# Substitutions in a nanobody modelled against a Lysobacter DUF4440 domain-containing protein

Target, a DUF4440 domain-containing protein from Lysobacter: MDTVALQAHLLELEQRLLQPATRASVAALDGLVADDFVEIASSGRAFGKDEVLTRLPREAGLFQYRIEDFSLRLLGAGLALATYRATIVDADAARPARHSLRSSLWRHEDAGWRMVFHQGTPIAADRD

Starting nanobody, numbered sequentially along its chain: EVQLQASGGGLVQAGGSLRLSCAASGRTSSIKITAWFRQAPGKEREFVTAIVLLTGRTSYTDSVKGRFTISRDNAKNTVYLEMNSLKPEDTAVYYCATSRAIWVNLPLPESYLDYWGQGTQVTVSS

Here is the predicted structure of the unmutated complex.
């Protein structure tokens, strides 16, 4: 798979993880997140796959999620780093949009690509 | 910077089919999503469908699933909407619109689109 095809594929998986239907399904999350997964959240908290499988299906509320400047670097056979800018907008427009820079590490496993690491770094709000 | 031309509308009997086209010109490499919206007489403009140009990922509003298909030809900078099994309630002006960003969840609010085409009329007679 060439680099452009891999970028399209991993971007689709990033989008899939953000879908409400995916986030409500333990089986879908299990297939997309590696067993040794670690996230360092923008709040400063770190957590693994067990919390993803427990917490995400129980979350309420819908957000709009905007991805910009998605970039992929192949770091070795079956190992890719994605970086991008994200904007999260609550359905309740009373809160300001939240902006962050994101990184995800993806590893190719027997059943397909799984996310092994994700980190969000908050940044100041951008104005149009 | 981006110009969009929607075409392919017309008059068709219920159960019929139409194919709409959205041709983009200008700085087309900046386009990440193309979406179709529609506005029926006396109603607010509503989201119909979208496609992420890089990945081919598609999304549809519930009322058109199984009947409408969005597709892309990146070489021609054109997005298509194949509409089958048309119903009188599909009568509307159809607009294509594009975004420089990838928006993940539906429905996609109008304010998230950067460039809009002129509409093309679709009329479905009973």
């Amino acid at each position: 798979m060439d680099t452009v095809a891999l970028q399209a594929h991993l971007l689709e998986l990033e989008q899939r993880l953000l879908q409400p239907a995916t986030r409500a399904s333990v089986a879908a999350l299990d297939g997309l997140v590696a067993d040794d997964f670690v996230e360092i959240a923008s709040s400063g908290r770190a957590f693994g796959k067990d919390e993803v499988l427990t917490r995400l299906p129980r979350e309420a509320g819908l957000f709009q999620y905007r991805i910009e400047d998605f970039s992929l670097r192949l770091l070795g056979a079956g190992l890719a780093l994605a970086t991008y800018r994200a904007t999260i907008v609550d359905a309740d427009a009373a809160r300001p949009a939240r902006h962050s820079l994101r990184s995800s590490l993806w590893r190719h496993e027997d059943a397909g690509w799984r996310m092994v690491f994700h980190q969000g770094t908050p940044i100041a709000a951008d104005r149009d | 910077e981006v110009q969009l031309q929607a075409s392919g509308g017309g008059l068709v009997q219920a159960g019929g089919s139409l194919r709409l086209s959205c041709a983009a010109s200008g700085r087309t490499s900046s386009i990440k999503i193309t979406a179709w919206f529609r506005q029926a007489p006396g109603k607010e403009r509503e989201f119909v469908t979208a496609i992420v140009l890089l990945t081919g990922r598609t999304s549809y509003t519930d009322s058109v699933k199984g009947r409408f298909t969005i597709s892309r030809d990146n070489a021609k900078n054109t997005v298509y909407l194949e509409m089958n099994s048309l119903k009188p309630e599909d009568t509307a002006v159809y607009y294509c619109a594009t975004s420089r960003a990838i928006w993940v969840n539906l429905p996609l609010p109008e304010s998230y689109l950067d460039y809009w085409g002129q509409g093309t009329q679709v009329t479905v007679s009973s």

All structures and effects on binding described here are computational judgements about a predicted interface, not measurements.

## 1. Variant I102R

The substitution I102R, in the nanobody's CDR3, was predicted to impair binding relative to the starting design. It replaced a branched hydrocarbon side chain with a long, positively charged one. Neither sequence could be placed on the target with confidence, so no contact could account for the difference.

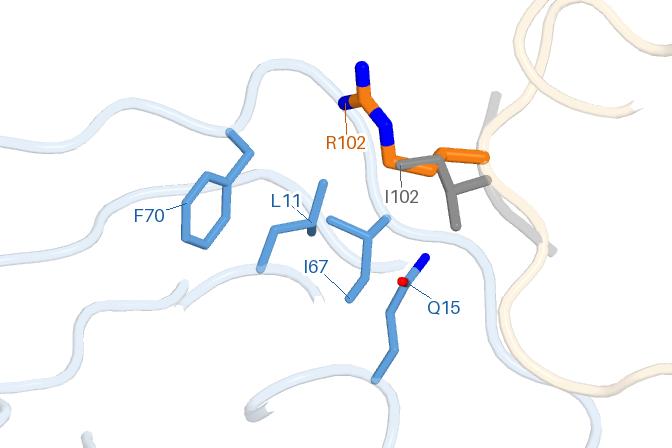
The I102R site with target Leu11, Gln15, Ile67 and Phe70, showing the old side chain in gray, the new one in orange and the target's residues in blue. In every panel, a dashed line is a polar contact in that particular model; the text follows the consensus of the predictions, so the two can differ.

## 2. Variant R57E

With R57E in CDR2, the modelled interface deteriorated. The substitution reversed the charge at this position, but the nanobody's placement was uncertain both before and after, and the loss could not be traced to a particular charge pair.

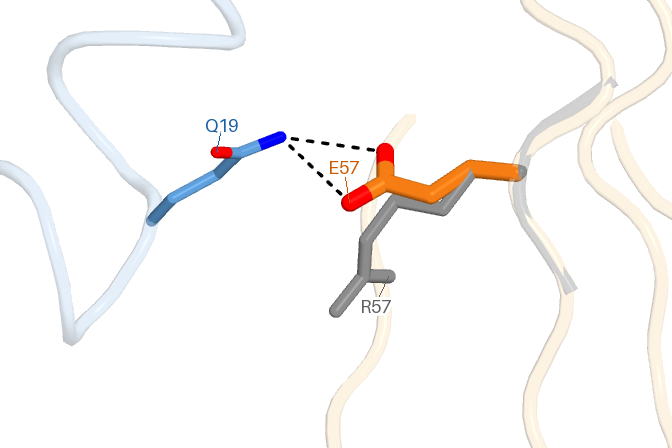
R57E near target Gln19, with the old binder laid onto the new pose.

## 3. Variant V104T

Introducing V104T into CDR3 impaired predicted binding. Threonine has nearly the shape of valine, with a hydroxyl in place of one methyl group, so the change was mainly one of polarity. No dependable binding geometry emerged to show what that hydroxyl faced.

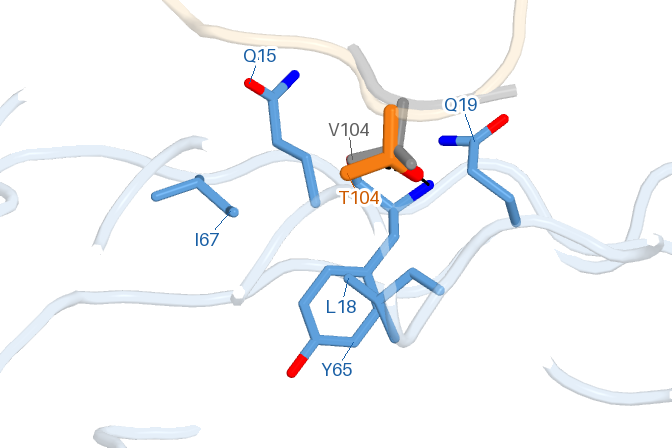
V104T with target Gln15, Leu18, Gln19, Tyr65 and Ile67.

## 4. Variant T55P/P109I

The modelled interface deteriorated when T55P in CDR2 was combined with P109I in CDR3. Proline restricts the backbone and lacks an amide hydrogen, so adding one and removing another could have altered both loops. The pose remained unresolved, and neither substitution could be singled out.

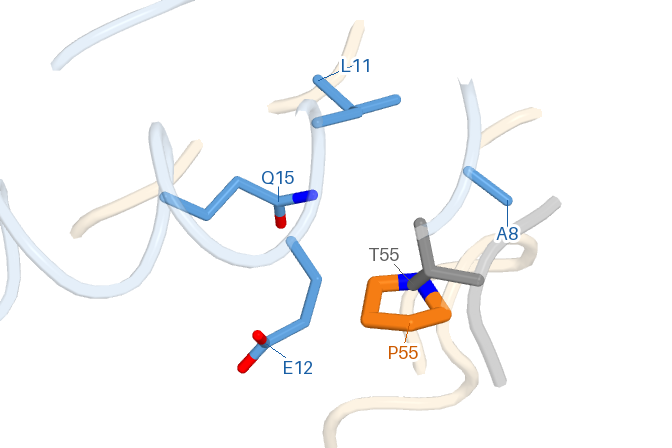
T55P with target Ala8, Leu11, Glu12 and Gln15.

## 5. Variant R57K

R57K was predicted to impair binding. Lysine preserved the positive charge in CDR2 while giving up the flat guanidinium group of arginine. Again there were no reliable contacts to explain the result, and the starting design remained the running best.

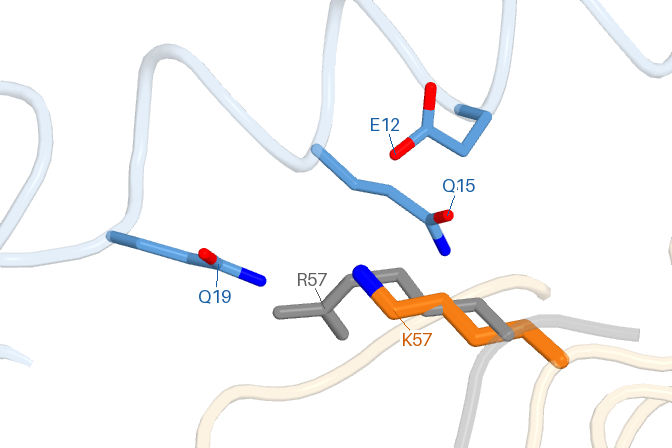
R57K with target Glu12, Gln15 and Gln19.

## 6. Variant P109L/Y112L

Two CDR3 substitutions, P109L and Y112L, together caused the modelled interface to deteriorate. One relaxed a backbone constraint, and the other removed an aromatic ring and its hydroxyl. With the nanobody still not convincingly positioned, their separate effects were unknown.

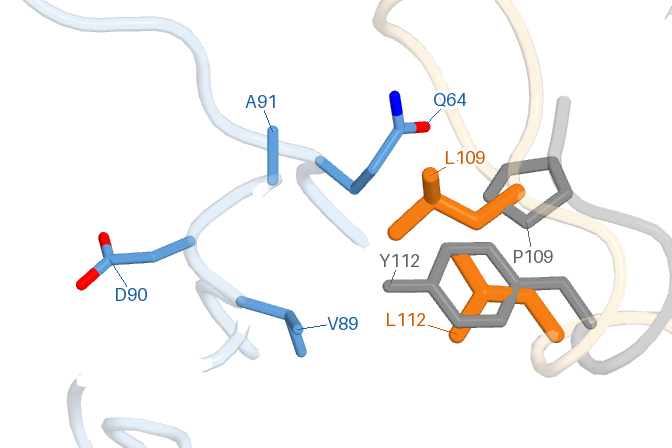
P109L and Y112L with target Gln64, Val89, Asp90 and Ala91.

## 7. Variant N105L

With N105L in CDR3, the modelled interface improved greatly. Whereas the Asn105 design had no settled placement, the variant adopted a well-defined one. Leu105 lay against the target's Gln19 and Pro20, at the end of a helical stretch, and against Gln64 on a strand. Its backbone also formed a hydrogen bond to Gln64.

Leucine probably suited this site because it could cover the proline ring and the methylene groups of the glutamines without burying a polar amide of its own. N105L was carried forward as the running best.

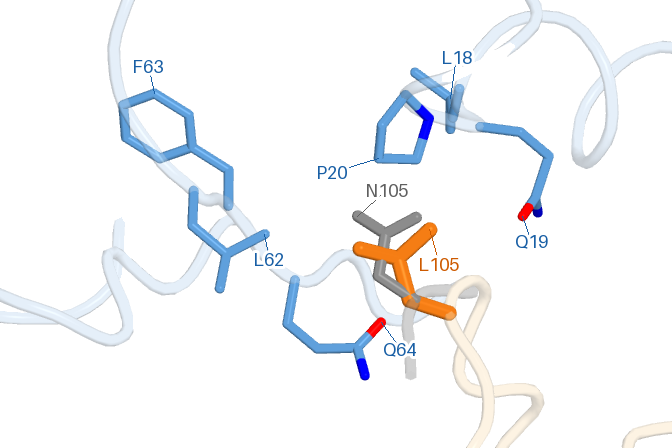
N105L with target Leu18, Gln19, Pro20, Leu62, Phe63 and Gln64.

## 8. Variant R57W

Added to the N105L design, R57W was predicted to impair binding. The nanobody's Arg57 had formed a salt bridge with target Glu12, although it also lay near the like charge of target Arg16. Trp57 instead rested against Glu12, Arg16 and Gln19. In this setting, the new packing and the relief of repulsion apparently did not repay the loss of the salt bridge.

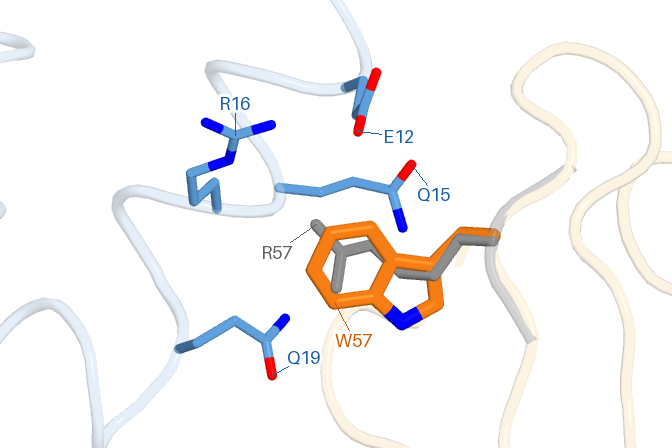
R57W with target Glu12, Gln15, Arg16 and Gln19.

## 9. Variant L54T

The modelled interface deteriorated sharply with L54T in CDR2. Leu54 had touched Ala8 on the target helix, whereas the threonine variant had no trustworthy pose. A shorter, more polar side chain may have covered this patch poorly, although so small a contact did not fully explain so large an effect.

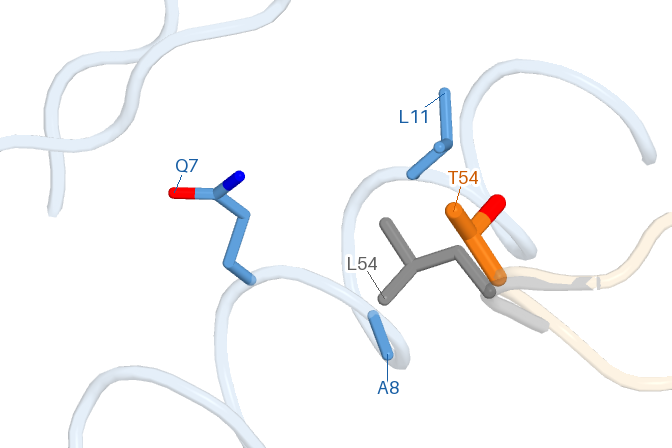
L54T with target Gln7, Ala8 and Leu11.

## 10. Variant L108F

L108F in CDR3 left predicted binding essentially unchanged. Leu108 only grazed target Gln64, and Phe108 did the same. The position seemed to lie at the rim of the interface, where a larger ring found little more surface to cover. The N105L design remained the running best.

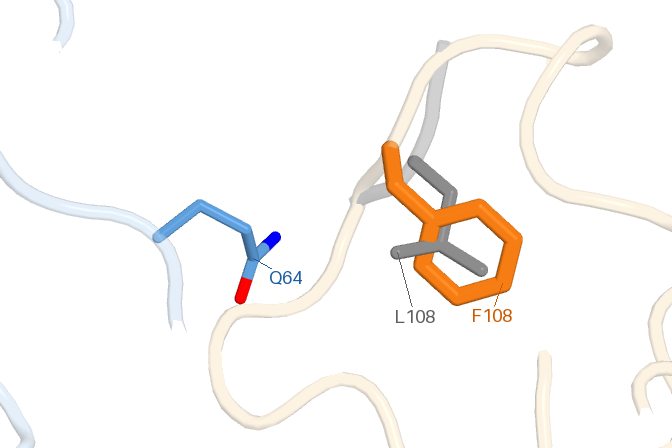
L108F beside target Gln64.

## 11. Variant R57Y

R57Y was predicted to impair binding severely. Tyrosine could not reproduce the salt bridge from Arg57 to target Glu12, and the nanobody no longer had a well-defined placement. Tryptophan had given up the same charge at less cost, so the salt bridge was unlikely to be the whole explanation. The smaller ring may have supplied less compensating packing.

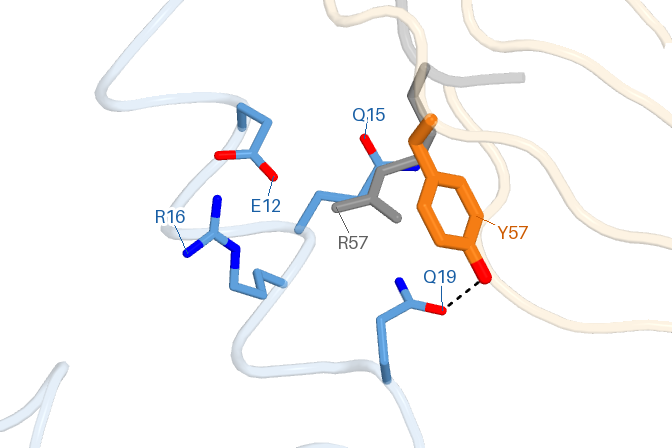
R57Y with target Glu12, Gln15, Arg16 and Gln19.

## 12. Variant L54Y/L105Q

When L54Y in CDR2 and L105Q in CDR3 were introduced together, the modelled interface deteriorated greatly. Leu54 had contacted target Ala8, and Leu105 had contacted target Gln19, Pro20 and Gln64, but the variant could not be positioned reliably. Returning a polar amide to position 105 was a plausible cause, given the earlier result with asparagine. The bulky Tyr54 could equally have contributed.

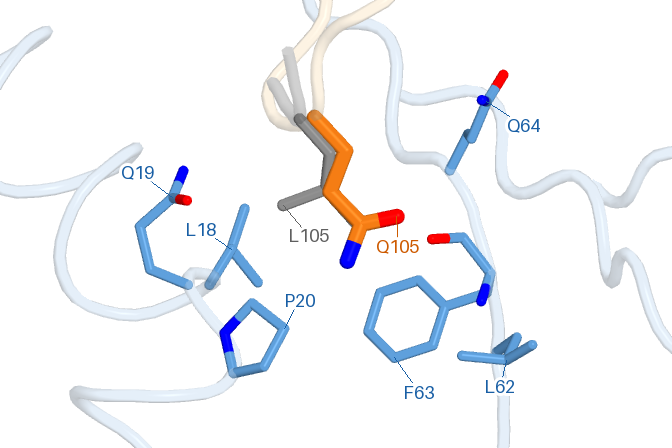
L105Q with target Leu18, Gln19, Pro20, Leu62, Phe63 and Gln64.

## 13. Variant T55S

T55S in CDR2 was predicted to improve binding. Ser55 kept the contacts that Thr55 had made with target Leu11 and Glu12, and added a hydrogen bond to Gln15 on the same helix. Elsewhere, the nanobody's Val52 came against target Gln15 and its Ile102 against target Ile67, while Leu54 lost touch with target Ala8.

Removing the threonine methyl group probably let the hydroxyl turn toward Gln15 and the loops settle a little differently. The design carrying N105L and T55S became the running best.

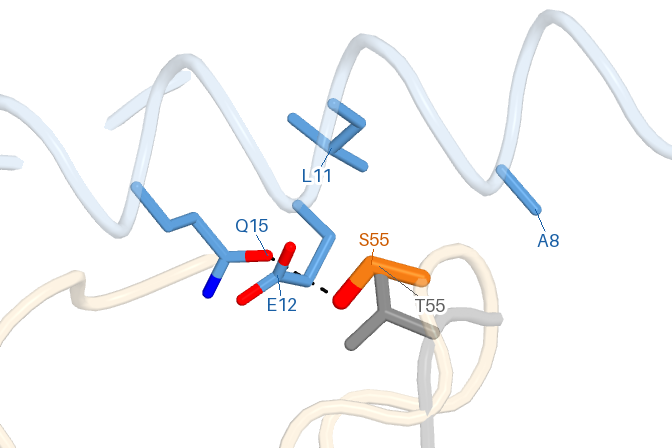
T55S with target Ala8, Leu11, Glu12 and Gln15.

## 14. Variant R57W with Ser55 present

On the N105L/T55S background, R57W improved the modelled interface. Arg57 had paired with target Glu12 and lain along Gln15 and Gln19, still close to the positive charge of Arg16. Trp57 gave up the salt bridge but spread across all four of these target residues. The nanobody's Leu105 lost its contact with target Pro20.

The same substitution had been unfavorable when position 55 was threonine, and the ring had then made no contact with Gln15. Ser55 may have seated CDR2 so that the broad, neutral indole covered enough surface to outweigh the lost charge pair. R57W joined the running best, illustrating how a substitution's effect can depend on its neighbors.

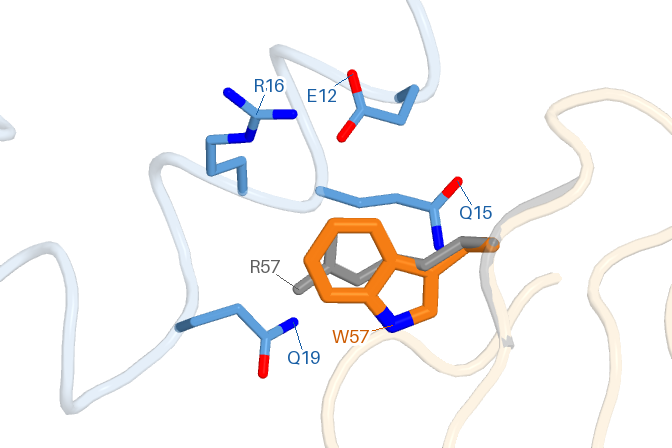
R57W on the Ser55 background, with target Glu12, Gln15, Arg16 and Gln19.

## 15. Variant E110D

The modelled interface was about the same after E110D in CDR3. Neither Glu110 nor Asp110 made a persistent contact with the target. Shortening the side chain by one methylene group while keeping its charge evidently mattered little here, and the substitution was not retained.

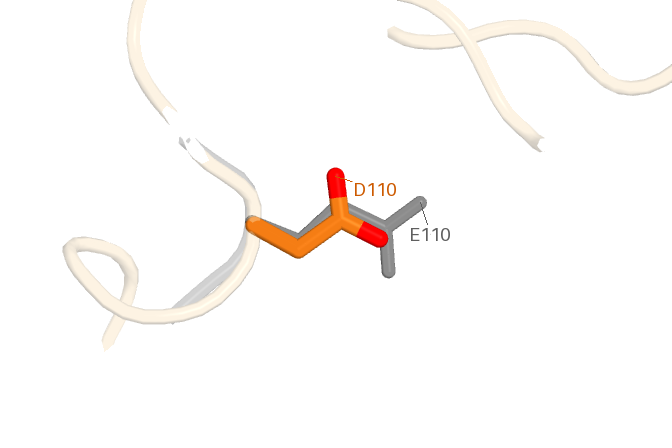
The E110D site, with no target residue close enough to be drawn.

## 16. Variant I33E/P109A

Together, I33E in CDR1 and P109A in CDR3 were predicted to improve binding. Neither position touched the target consistently, before or after. Elsewhere, the nanobody's Leu54 regained its contact with target Ala8, and Val52 lost its contact with target Gln15.

These shifts did not clearly explain the gain. An indirect effect on loop shape was possible, but it could not be assigned to either substitution alone. Both were carried into the running best.

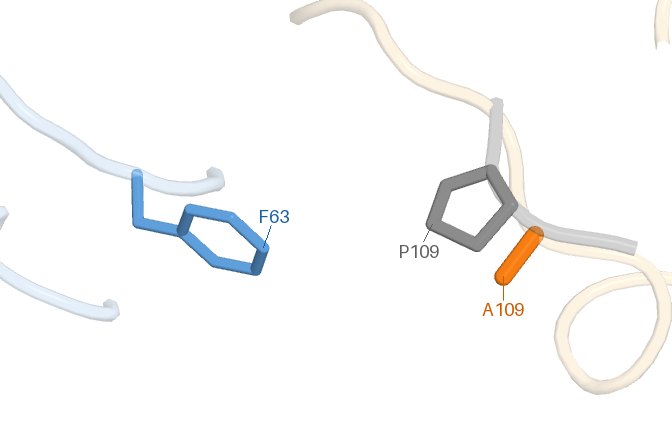
P109A with target Phe63.

## 17. Variant A101Y

A101Y in CDR3 caused a large deterioration of the modelled interface. Ala101 had sat against Arg66 on the target strand, and with tyrosine in its place the pose became uncertain. The ring probably needed more room than the site offered, which would have disturbed the adjoining CDR3 residues along that strand. The running best kept Ala101.

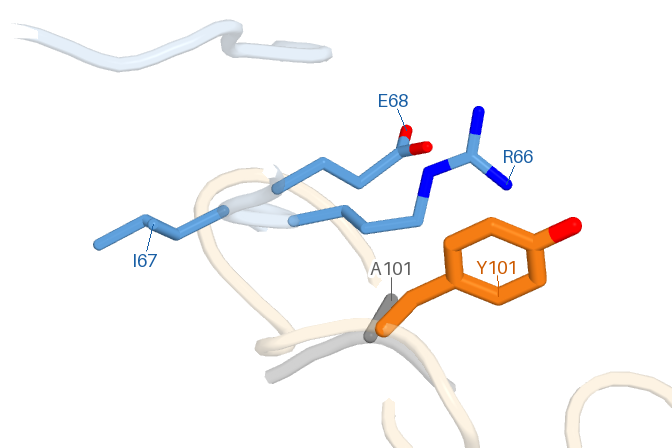
A101Y with target Arg66, Ile67 and Glu68, the variant laid onto the earlier design's pose.

## 18. Variant V104Q

Predicted binding was severely impaired by V104Q in CDR3. Val104 had nestled among target Gln15, Leu18, Tyr65 and Ile67, between helix and strand. Its backbone had formed hydrogen bonds to Gln19, Gln64 and the backbone of Tyr65.

Gln104 kept most of these interactions and added hydrogen bonds to both the side chain and backbone of target Gln15, but it lost the Ile67 contact and the bond to Gln19. Next to it, Leu105 shifted from target Leu62 to Phe63. The new hydrogen bonds apparently could not compensate for placing a longer, polar group in a largely hydrophobic site. A preference for nonpolar residues here was also consistent with the earlier V104T result.

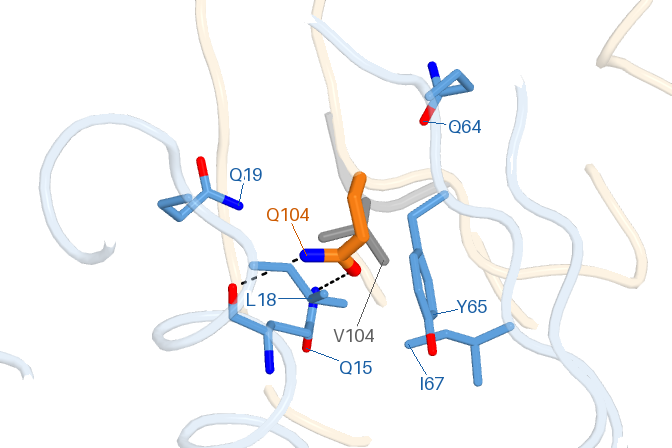
V104Q with target Gln15, Leu18, Gln19, Gln64, Tyr65 and Ile67.

## The resulting design and what the target favors

The best design overall carried I33E, T55S, R57W, N105L and P109A. Its modelled interface was greatly improved over that of the starting design and was predicted with confidence.

Final nanobody: EVQLQASGGGLVQAGGSLRLSCAASGRTSSIKETAWFRQAPGKEREFVTAIVLLSGWTSYTDSVKGRFTISRDNAKNTVYLEMNSLKPEDTAVYYCATSRAIWVLLPLAESYLDYWGQGTQVTVSS

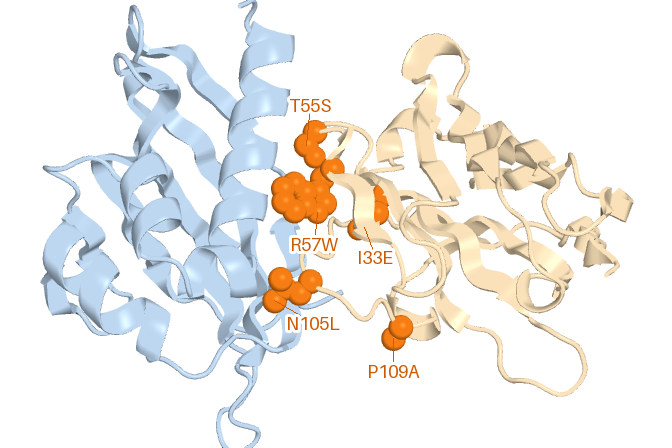
The whole final complex, with the target in pale blue, the nanobody in pale orange and the side chains that differ from the start as orange spheres.

The predictions favor a binder whose CDR3 runs along the target strand from Gln64 to Ile67. In the final model, the nanobody's Ile102 and Val104 formed backbone-to-backbone hydrogen bonds with target Ile67 and Tyr65, respectively, while their side chains reached toward the helix. The preferred side chains here are nonpolar: isoleucine at 102 against target Leu11 and Ile67, a compact valine at 104, and leucine at 105 against target Gln19, Leu62 and Gln64. Alanine at 101 suits the close approach to target Arg66. The nanobody's Trp103 also covered target Gln64 and Arg66, and Tyr112 touched Gln64, although neither was varied on its own.

On the target helix, the predictions favor leucine at nanobody position 54 against Gln7, Ala8 and Leu11, and a small serine at 55 that can hydrogen bond to Gln15. Tryptophan at 57 suits the surface formed by target Glu12, Gln15, Arg16 and Gln19, but it was preferred to arginine only once Ser55 was present. Glu33 and Ala109 were favored as a pair, without steady target contacts, while the substitutions at 108 and 110 made little difference.

The predictions argue against polar or charged side chains at 102, 104 and 105, even where they add hydrogen bonds, as Gln104 did. They also disfavor a bulky ring at 101, threonine at 54, and glutamate, lysine or tyrosine at 57 in the backgrounds tested.